# A nanobody on the helical face of ribonuclease VapC

The nanobody covers a patch of helices and adjoining loops on the Caulobacter ribonuclease VapC, where exposed hydrophobic side chains lie among basic ones. All structures and binding outcomes here come from computation, not experiment.

Target sequence: MVVDSSAIYAIIAGEPEREQLSDVLDAASRAWVSAATLTECVVVMLGKKTPGDPVAILERFIRIYRLKVVPVDEAQWRLAAEALSRFGKGRHPARLNYGDSFSYALARSLDAPLLFKGDDFAHTDIRPAL

Starting nanobody: QVQLQESGGGLVQPGGSLRLSCAASGDIDLIIVVGWYRQSPGKQRELVATINIFGDTEHVYSVKGRFTISRENAKNAWYLQMNSLKPEDTGVYYCHALDLRPRSSWGQGTQVTVSS

Predicted starting complex, target first:
Amino acid sequence: MVVDSSAIYAIIAGEPEREQLSDVLDAASRAWVSAATLTECVVVMLGKKTPGDPVAILERFIRIYRLKVVPVDEAQWRLAAEALSRFGKGRHPARLNYGDSFSYALARSLDAPLLFKGDDFAHTDIRPAL
Amino acid sequence: QVQLQESGGGLVQPGGSLRLSCAASGDIDLIIVVGWYRQSPGKQRELVATINIFGDTEHVYSVKGRFTISRENAKNAWYLQMNSLKPEDTGVYYCHALDLRPRSSWGQGTQVTVSS
Repeated sequence: MVVDSSAIYAIIAGEPEREQLSDVLDAASRAWVSAATLTECVVVMLGKKTPGDPVAILERFIRIYRLKVVPVDEAQWRLAAEALSRFGKGRHPARLNYGDSFSYALARSLDAPLLFKGDDFAHTDIRPAL
Repeated sequence: QVQLQESGGGLVQPGGSLRLSCAASGDIDLIIVVGWYRQSPGKQRELVATINIFGDTEHVYSVKGRFTISRENAKNAWYLQMNSLKPEDTGVYYCHALDLRPRSSWGQGTQVTVSS
């Protein structure tokens, strides 16, 4: 499965959905995250003035859940651009944003379900992991 | 696993104030949420307030505006400021910590008694 920043955030922030998201992620035989998704998480954490180093927090998360970090390649770039054209904010009920497009692209490139929280992917063609 | 110790409980008159403290020690790793819970005699333990790693707080309706959860920056300590105390606030107050794995840890509790 691929993990979106919305699921990472929900787990780290201790949101009500954290237990279900954590259980599904921990049970996964293979879990991937886009390098771009991790950078998005850093931006969020810096905006929240989270105590400690955002990179250290994410490295701990990656280790606990055994995430594989995947670089963004040309195929993913094209899939992300297509997703923004089809499902982008102001174009579709899904309202995919810039950060969402990389989680979407990785999930499509691996033909894998996506773990997310909220409605941003609900009206897309992505398979939900939860 | 983290170990939690509460302090600051006691006897106080209605309308008074108390500040509870929770100190973490031991295997202090990524604590993501700290909560205060209370247990009144003959009742179940209930949530009072939470604070997460981002500093976001939530308070139950019955204490909103009177109680404030906070975190001391750069330390493993959390507080519950309790103002305008009422007899119904009487109970044992517990600190609870959740880490990233997730693992949950409870303190031993501190008694708060509000009586005229």

Numbering runs sequentially along each chain, without an antibody scheme. Target residues are marked as such, and all others are the binder's. At the start, F54 of CDR2 sits among target Y9, I12, A13, M45, K48 and T50. L100 of CDR3 lies against target I12, R60, F61 and I64, its backbone hydrogen-bonded to target Y65.

## CDR3 against the helices

In the L100N/R101I variant, predicted binding is far weaker than in the starting design. No reliable pose emerges. R101 only grazes the target beforehand, so losing the hydrophobic leucine is the likelier cause, though the swaps are not separated.

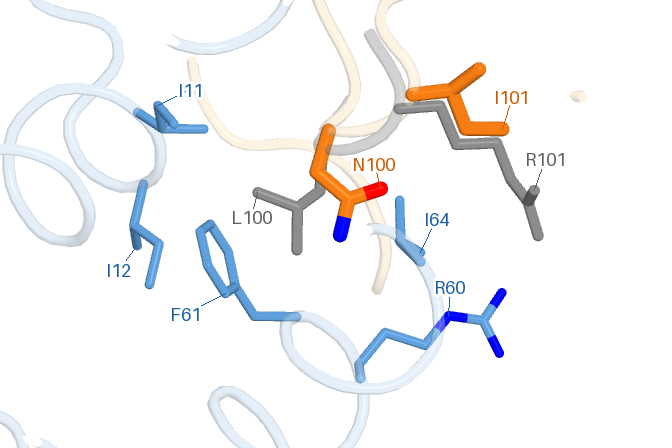
L100N/R101I laid onto the earlier pose, with old side chains gray, new ones orange, and target I12, R60, F61 and I64 blue. Here and below, any dashes link polar atoms that lie close in one sampled model; the description keeps to bonds found in a majority of the models.

L98V is evaluated next, and the computed call is favorable. Leucine rests against target R18, which the shorter valine hardly reaches. In CDR2, the F54 backbone gains a hydrogen bond to target T50, so less bulk here may let the binder settle differently. L98V enters the working design.

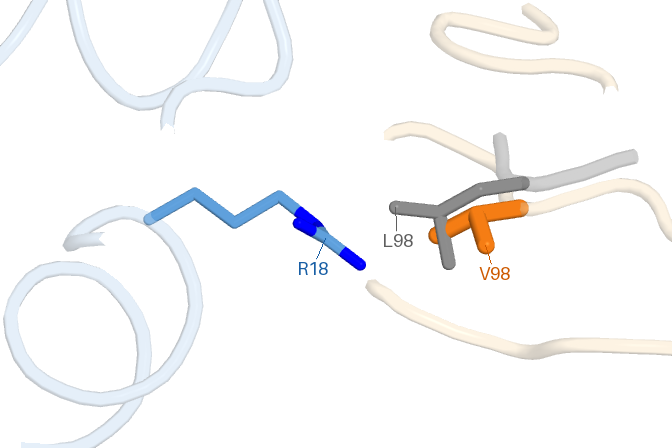
L98V beside target R18.

## CDR1 and CDR2 around target I12

I32W/I53L: a far worse binder, by prediction. Both isoleucines touch target I12, and the variant cannot be placed with confidence. Tryptophan may be too large for this spot, but its share of the loss is unknown.

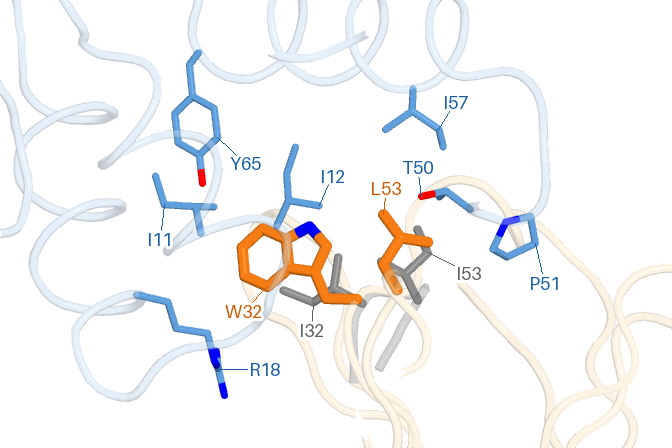
I32W/I53L near target I12, T50, P51 and I57.

Should F54L/R101F be made, recognition of the target is expected to deteriorate sharply. The swaps remove the ring lying among target Y9, I12 and M45, and the CDR3 arginine beside target I64. No dependable pose remains, perhaps because leucine cannot fill the ring's space.

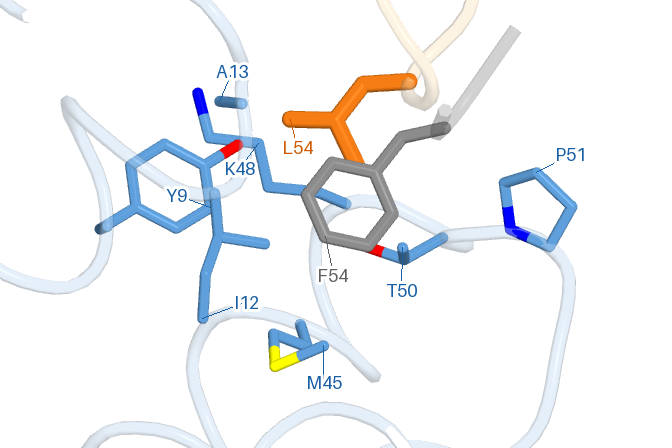
F54L among target Y9, I12, A13, M45 and K48.

## The flanks at target R60 and S22

With L30N/P102V, modelled binding is stronger than in the working design. In CDR1, N30 trades leucine's contact with target I57 for a hydrogen bond to target R60, while D29's salt bridge to that arginine becomes a backbone hydrogen bond. In CDR3, V102 lies against target R18, E19 and S22, on a helix that proline only brushes. Either swap could explain the gain, and both are kept.

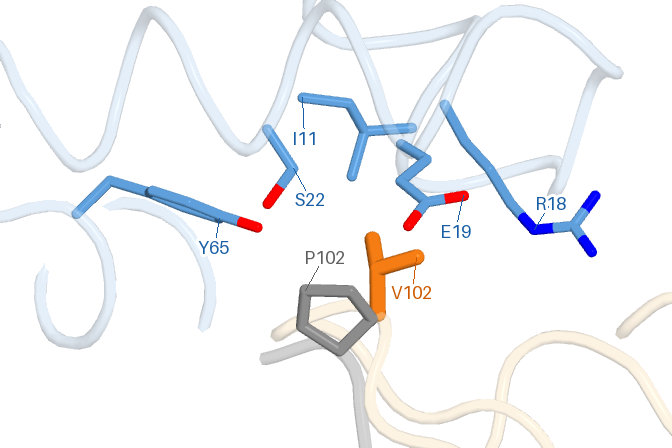
P102V beside target R18, E19 and S22.

## The center, from target I12 to I64

For N52L/L100F, the computed call is strongly unfavorable. Leucine cannot reproduce N52's hydrogen bond to the backbone of target A13, and phenylalanine may crowd the space between target I12 and I64. Without a credible pose, both explanations are tentative.

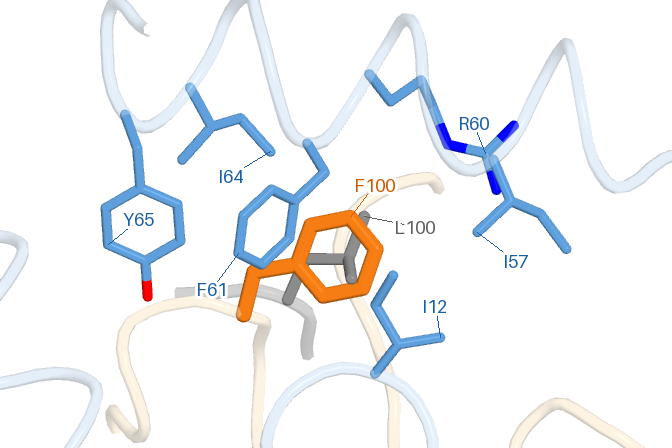
L100F among target I12, R60, F61 and I64.

V33Y/L100V: a much poorer predicted binder. In CDR1, Y33 touches target G14 just as valine does. V100 keeps the backbone hydrogen bond and meets target F61, I64 and Y65, but loses target I12, suggesting that it is too short to span the site.

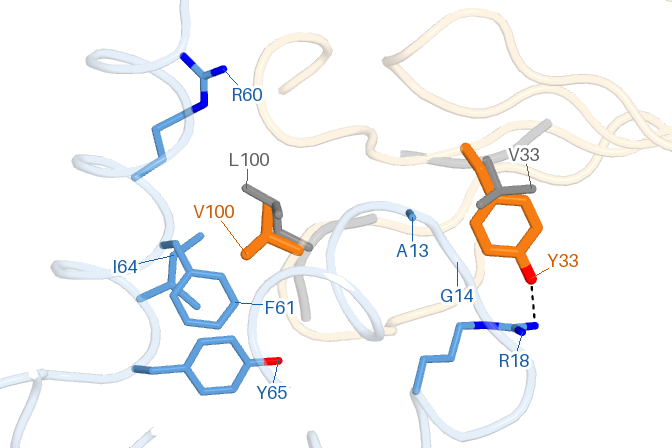
V33Y/L100V with target G14, F61, I64 and Y65.

With D29Y/I53L, recognition is expected to deteriorate. Y29 retains the backbone hydrogen bond to target R60, and L53 sits closer to target T50 and I57. However, F54 loses its hydrogen bond to target T50 and its contact with target P51, and D56 loses its salt bridge to target K48. Closer packing at one position may come at its neighbors' expense.

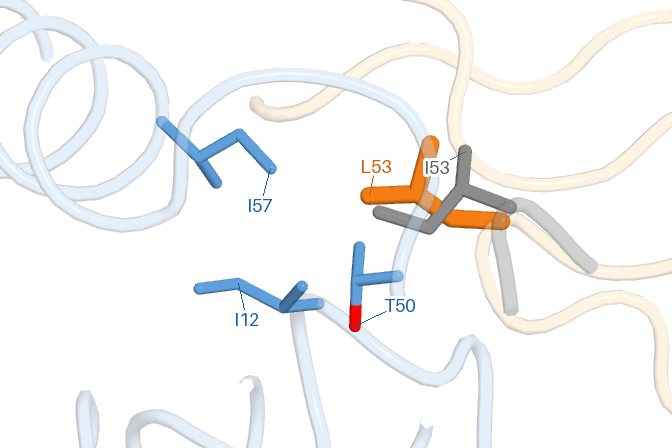
I53L near target I12, T50 and I57.

In the I53L/L100I variant, computed binding is far weaker than in the working design. L53 meets target I57, and F54 again loses its links to target T50 and P51. I100 touches target F61 in place of target I12, as valine does, which suggests that branching next to the backbone suits this site poorly.

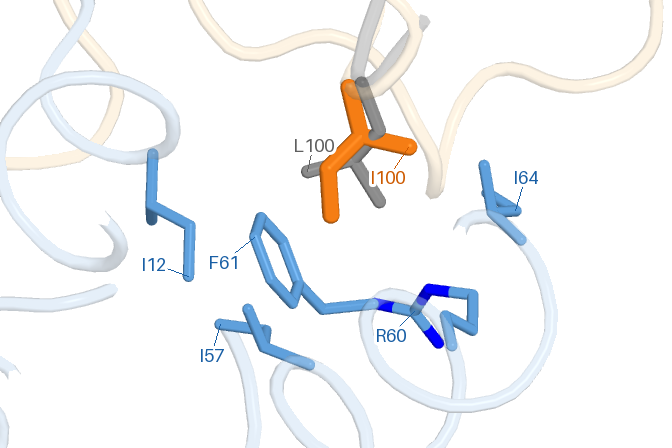
L100I among target I12, F61 and I64.

## The edges at target K48 and E19

The predicted effect of D56E/V102P is unfavorable. E56 preserves the salt bridge to target K48, whereas the returning proline keeps target S22 but gives up target R18 and E19. D29 also loses its hydrogen bond. This fits a contribution from V102, though a cost from the longer glutamate is not excluded.

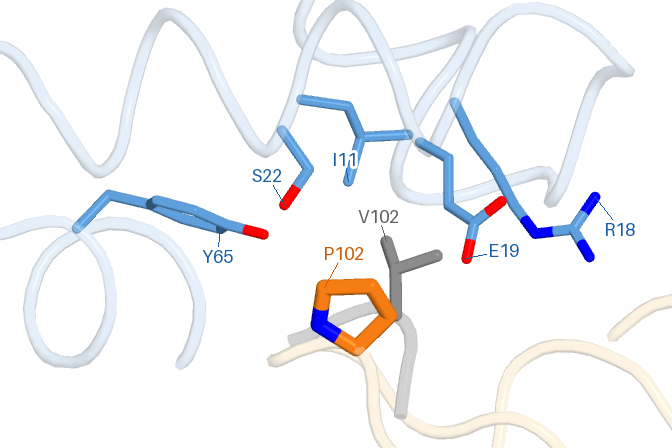
V102P beside target R18, E19 and S22.

## Beside target I12 and R18

D29N/I32L: a far worse binder in the model. N29 keeps the backbone hydrogen bond to target R60, and L32 still touches target I12. The visible change is at L100, which exchanges target I12 for target R60. Reshaping position 32 may disturb this shared packing, though the shift looks small for such a loss.

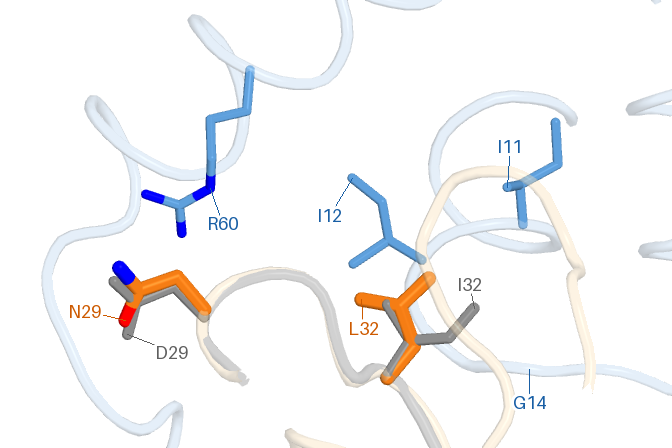
D29N/I32L with target I11, I12, G14 and R60.

Should V98P be made, predicted recognition falls steeply. Proline restores contact with target R18, while F54 loses its hydrogen bond to target T50 and its contact with target P51. Proline also restricts the backbone and lacks an amide hydrogen, so it may distort the base of CDR3.

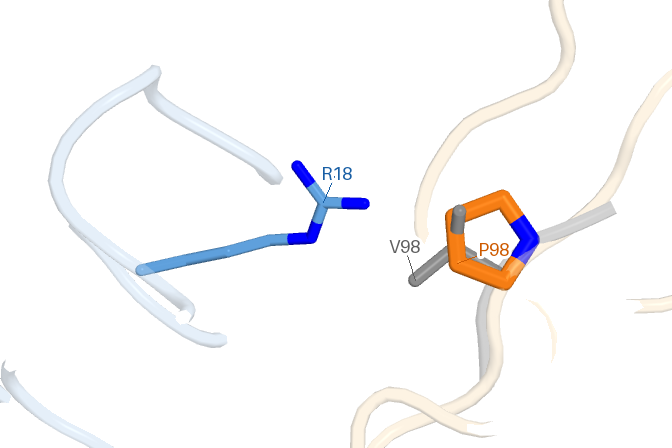
V98P beside target R18.

## The CDR2 turn and its partner loops

In the G55M/R101D variant, modelled binding is weaker than in the working design. M55 adds packing against target T50, which glycine scarcely meets. D101 still touches target I64 but lacks arginine's hydrogen bond to that residue's backbone. Placing an acid in the vicinity of target D26 may also carry a cost.

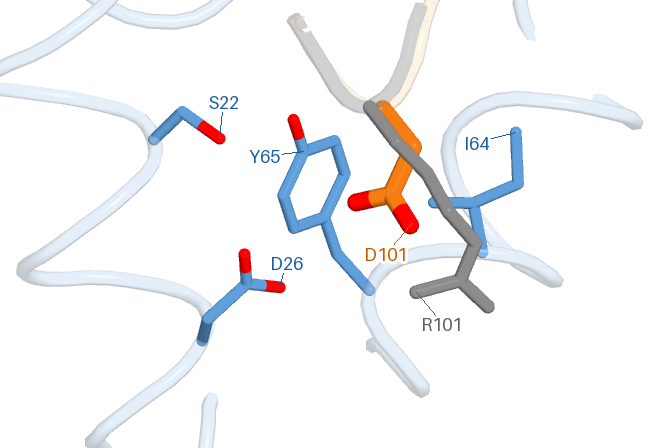
R101D near target S22, D26, I64 and Y65.

F54Y/L100I draws a strongly unfavorable prediction, with no trustworthy pose. Tyrosine's hydroxyl may not fit where phenylalanine nestles against target Y9 and M45. L100I also appears in an earlier poor variant, so the tyrosine cannot be blamed alone.

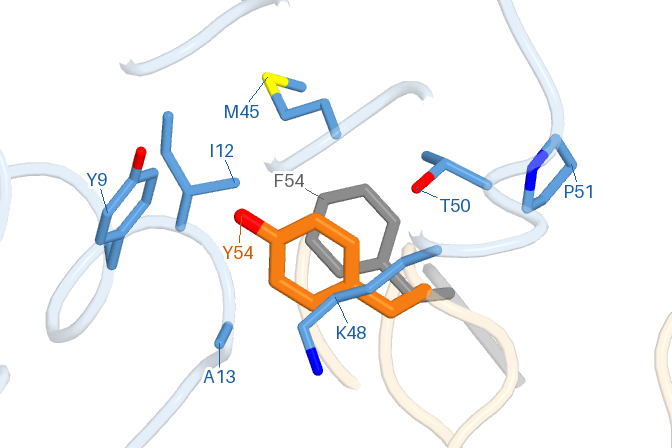
F54Y among target Y9, I12, M45 and K48.

V33L/G55D: a better binder, as computed. L33 stays against target G14, while D55 both contacts and hydrogen-bonds to target T50. L100 gains target I57, although the backbone hydrogen bonds from D29 and F54 disappear. The aspartate's new polar contact is a plausible source of the gain, but it is not tested alone. Both swaps join the working design.

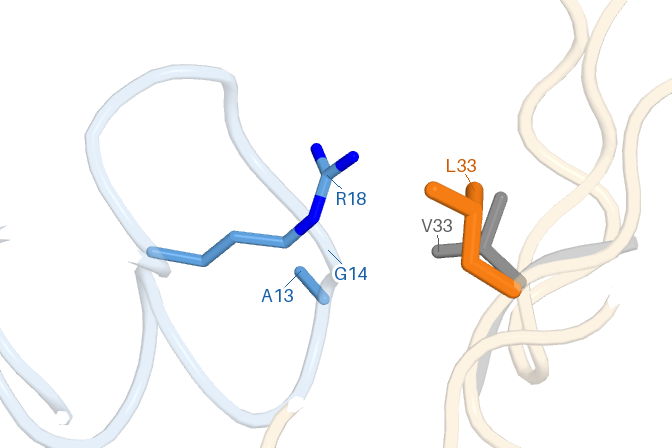
V33L near target A13, G14 and R18.

With F54I/R101I, recognition is expected to deteriorate greatly. The aromatic ring and the arginine resting on target I64 are both replaced, and the variant finds no convincing pose. As with leucine, an aliphatic side chain at position 54 may be a poor substitute for a flat ring.

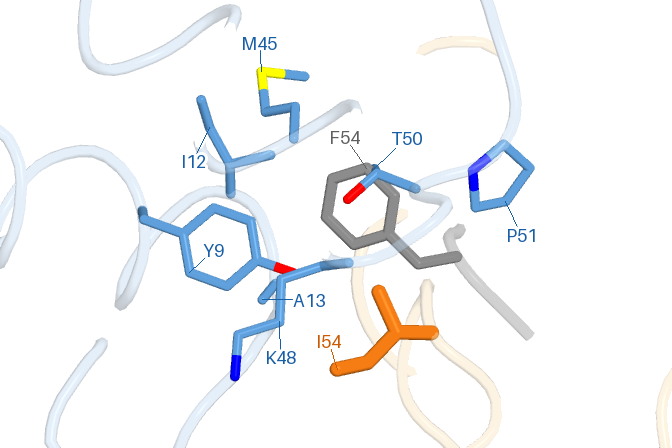
F54I among target Y9, I12, M45 and P51.

## The whole interface

The best design carries L30N/V33L/G55D/L98V/P102V. It is predicted to bind far better than the start, with a confidently modelled interface.

Final nanobody: QVQLQESGGGLVQPGGSLRLSCAASGDIDNIILVGWYRQSPGKQRELVATINIFDDTEHVYSVKGRFTISRENAKNAWYLQMNSLKPEDTGVYYCHAVDLRVRSSWGQGTQVTVSS

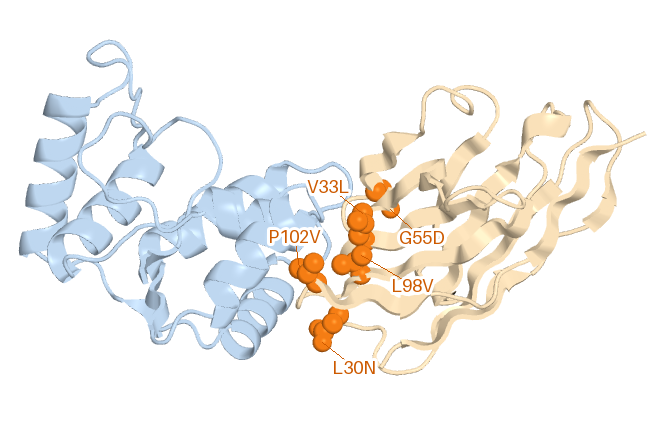
The final complex, with the target pale blue, the binder pale orange, and side chains that differ from the start as orange spheres.

The predictions favor a hydrophobic center around target I12, built from phenylalanine at 54, leucine at 100 and isoleucine at 32. Around it they favor short polar side chains: N30 for target R60, N52 for the backbone of target A13, D55 for target T50 and D56 for target K48. Valines at 98 and 102, L33 beside target G14 and R101 beside target I64 complete the preferred surface.

They disfavor proline at 98, and probably at 102. Every variant that replaces I32, I53, F54, L100 or R101 also fares worse, though always with a second swap present. At the center, even changes that look conservative are best avoided, since the models appear to depend on side-chain shape as well as hydrophobicity.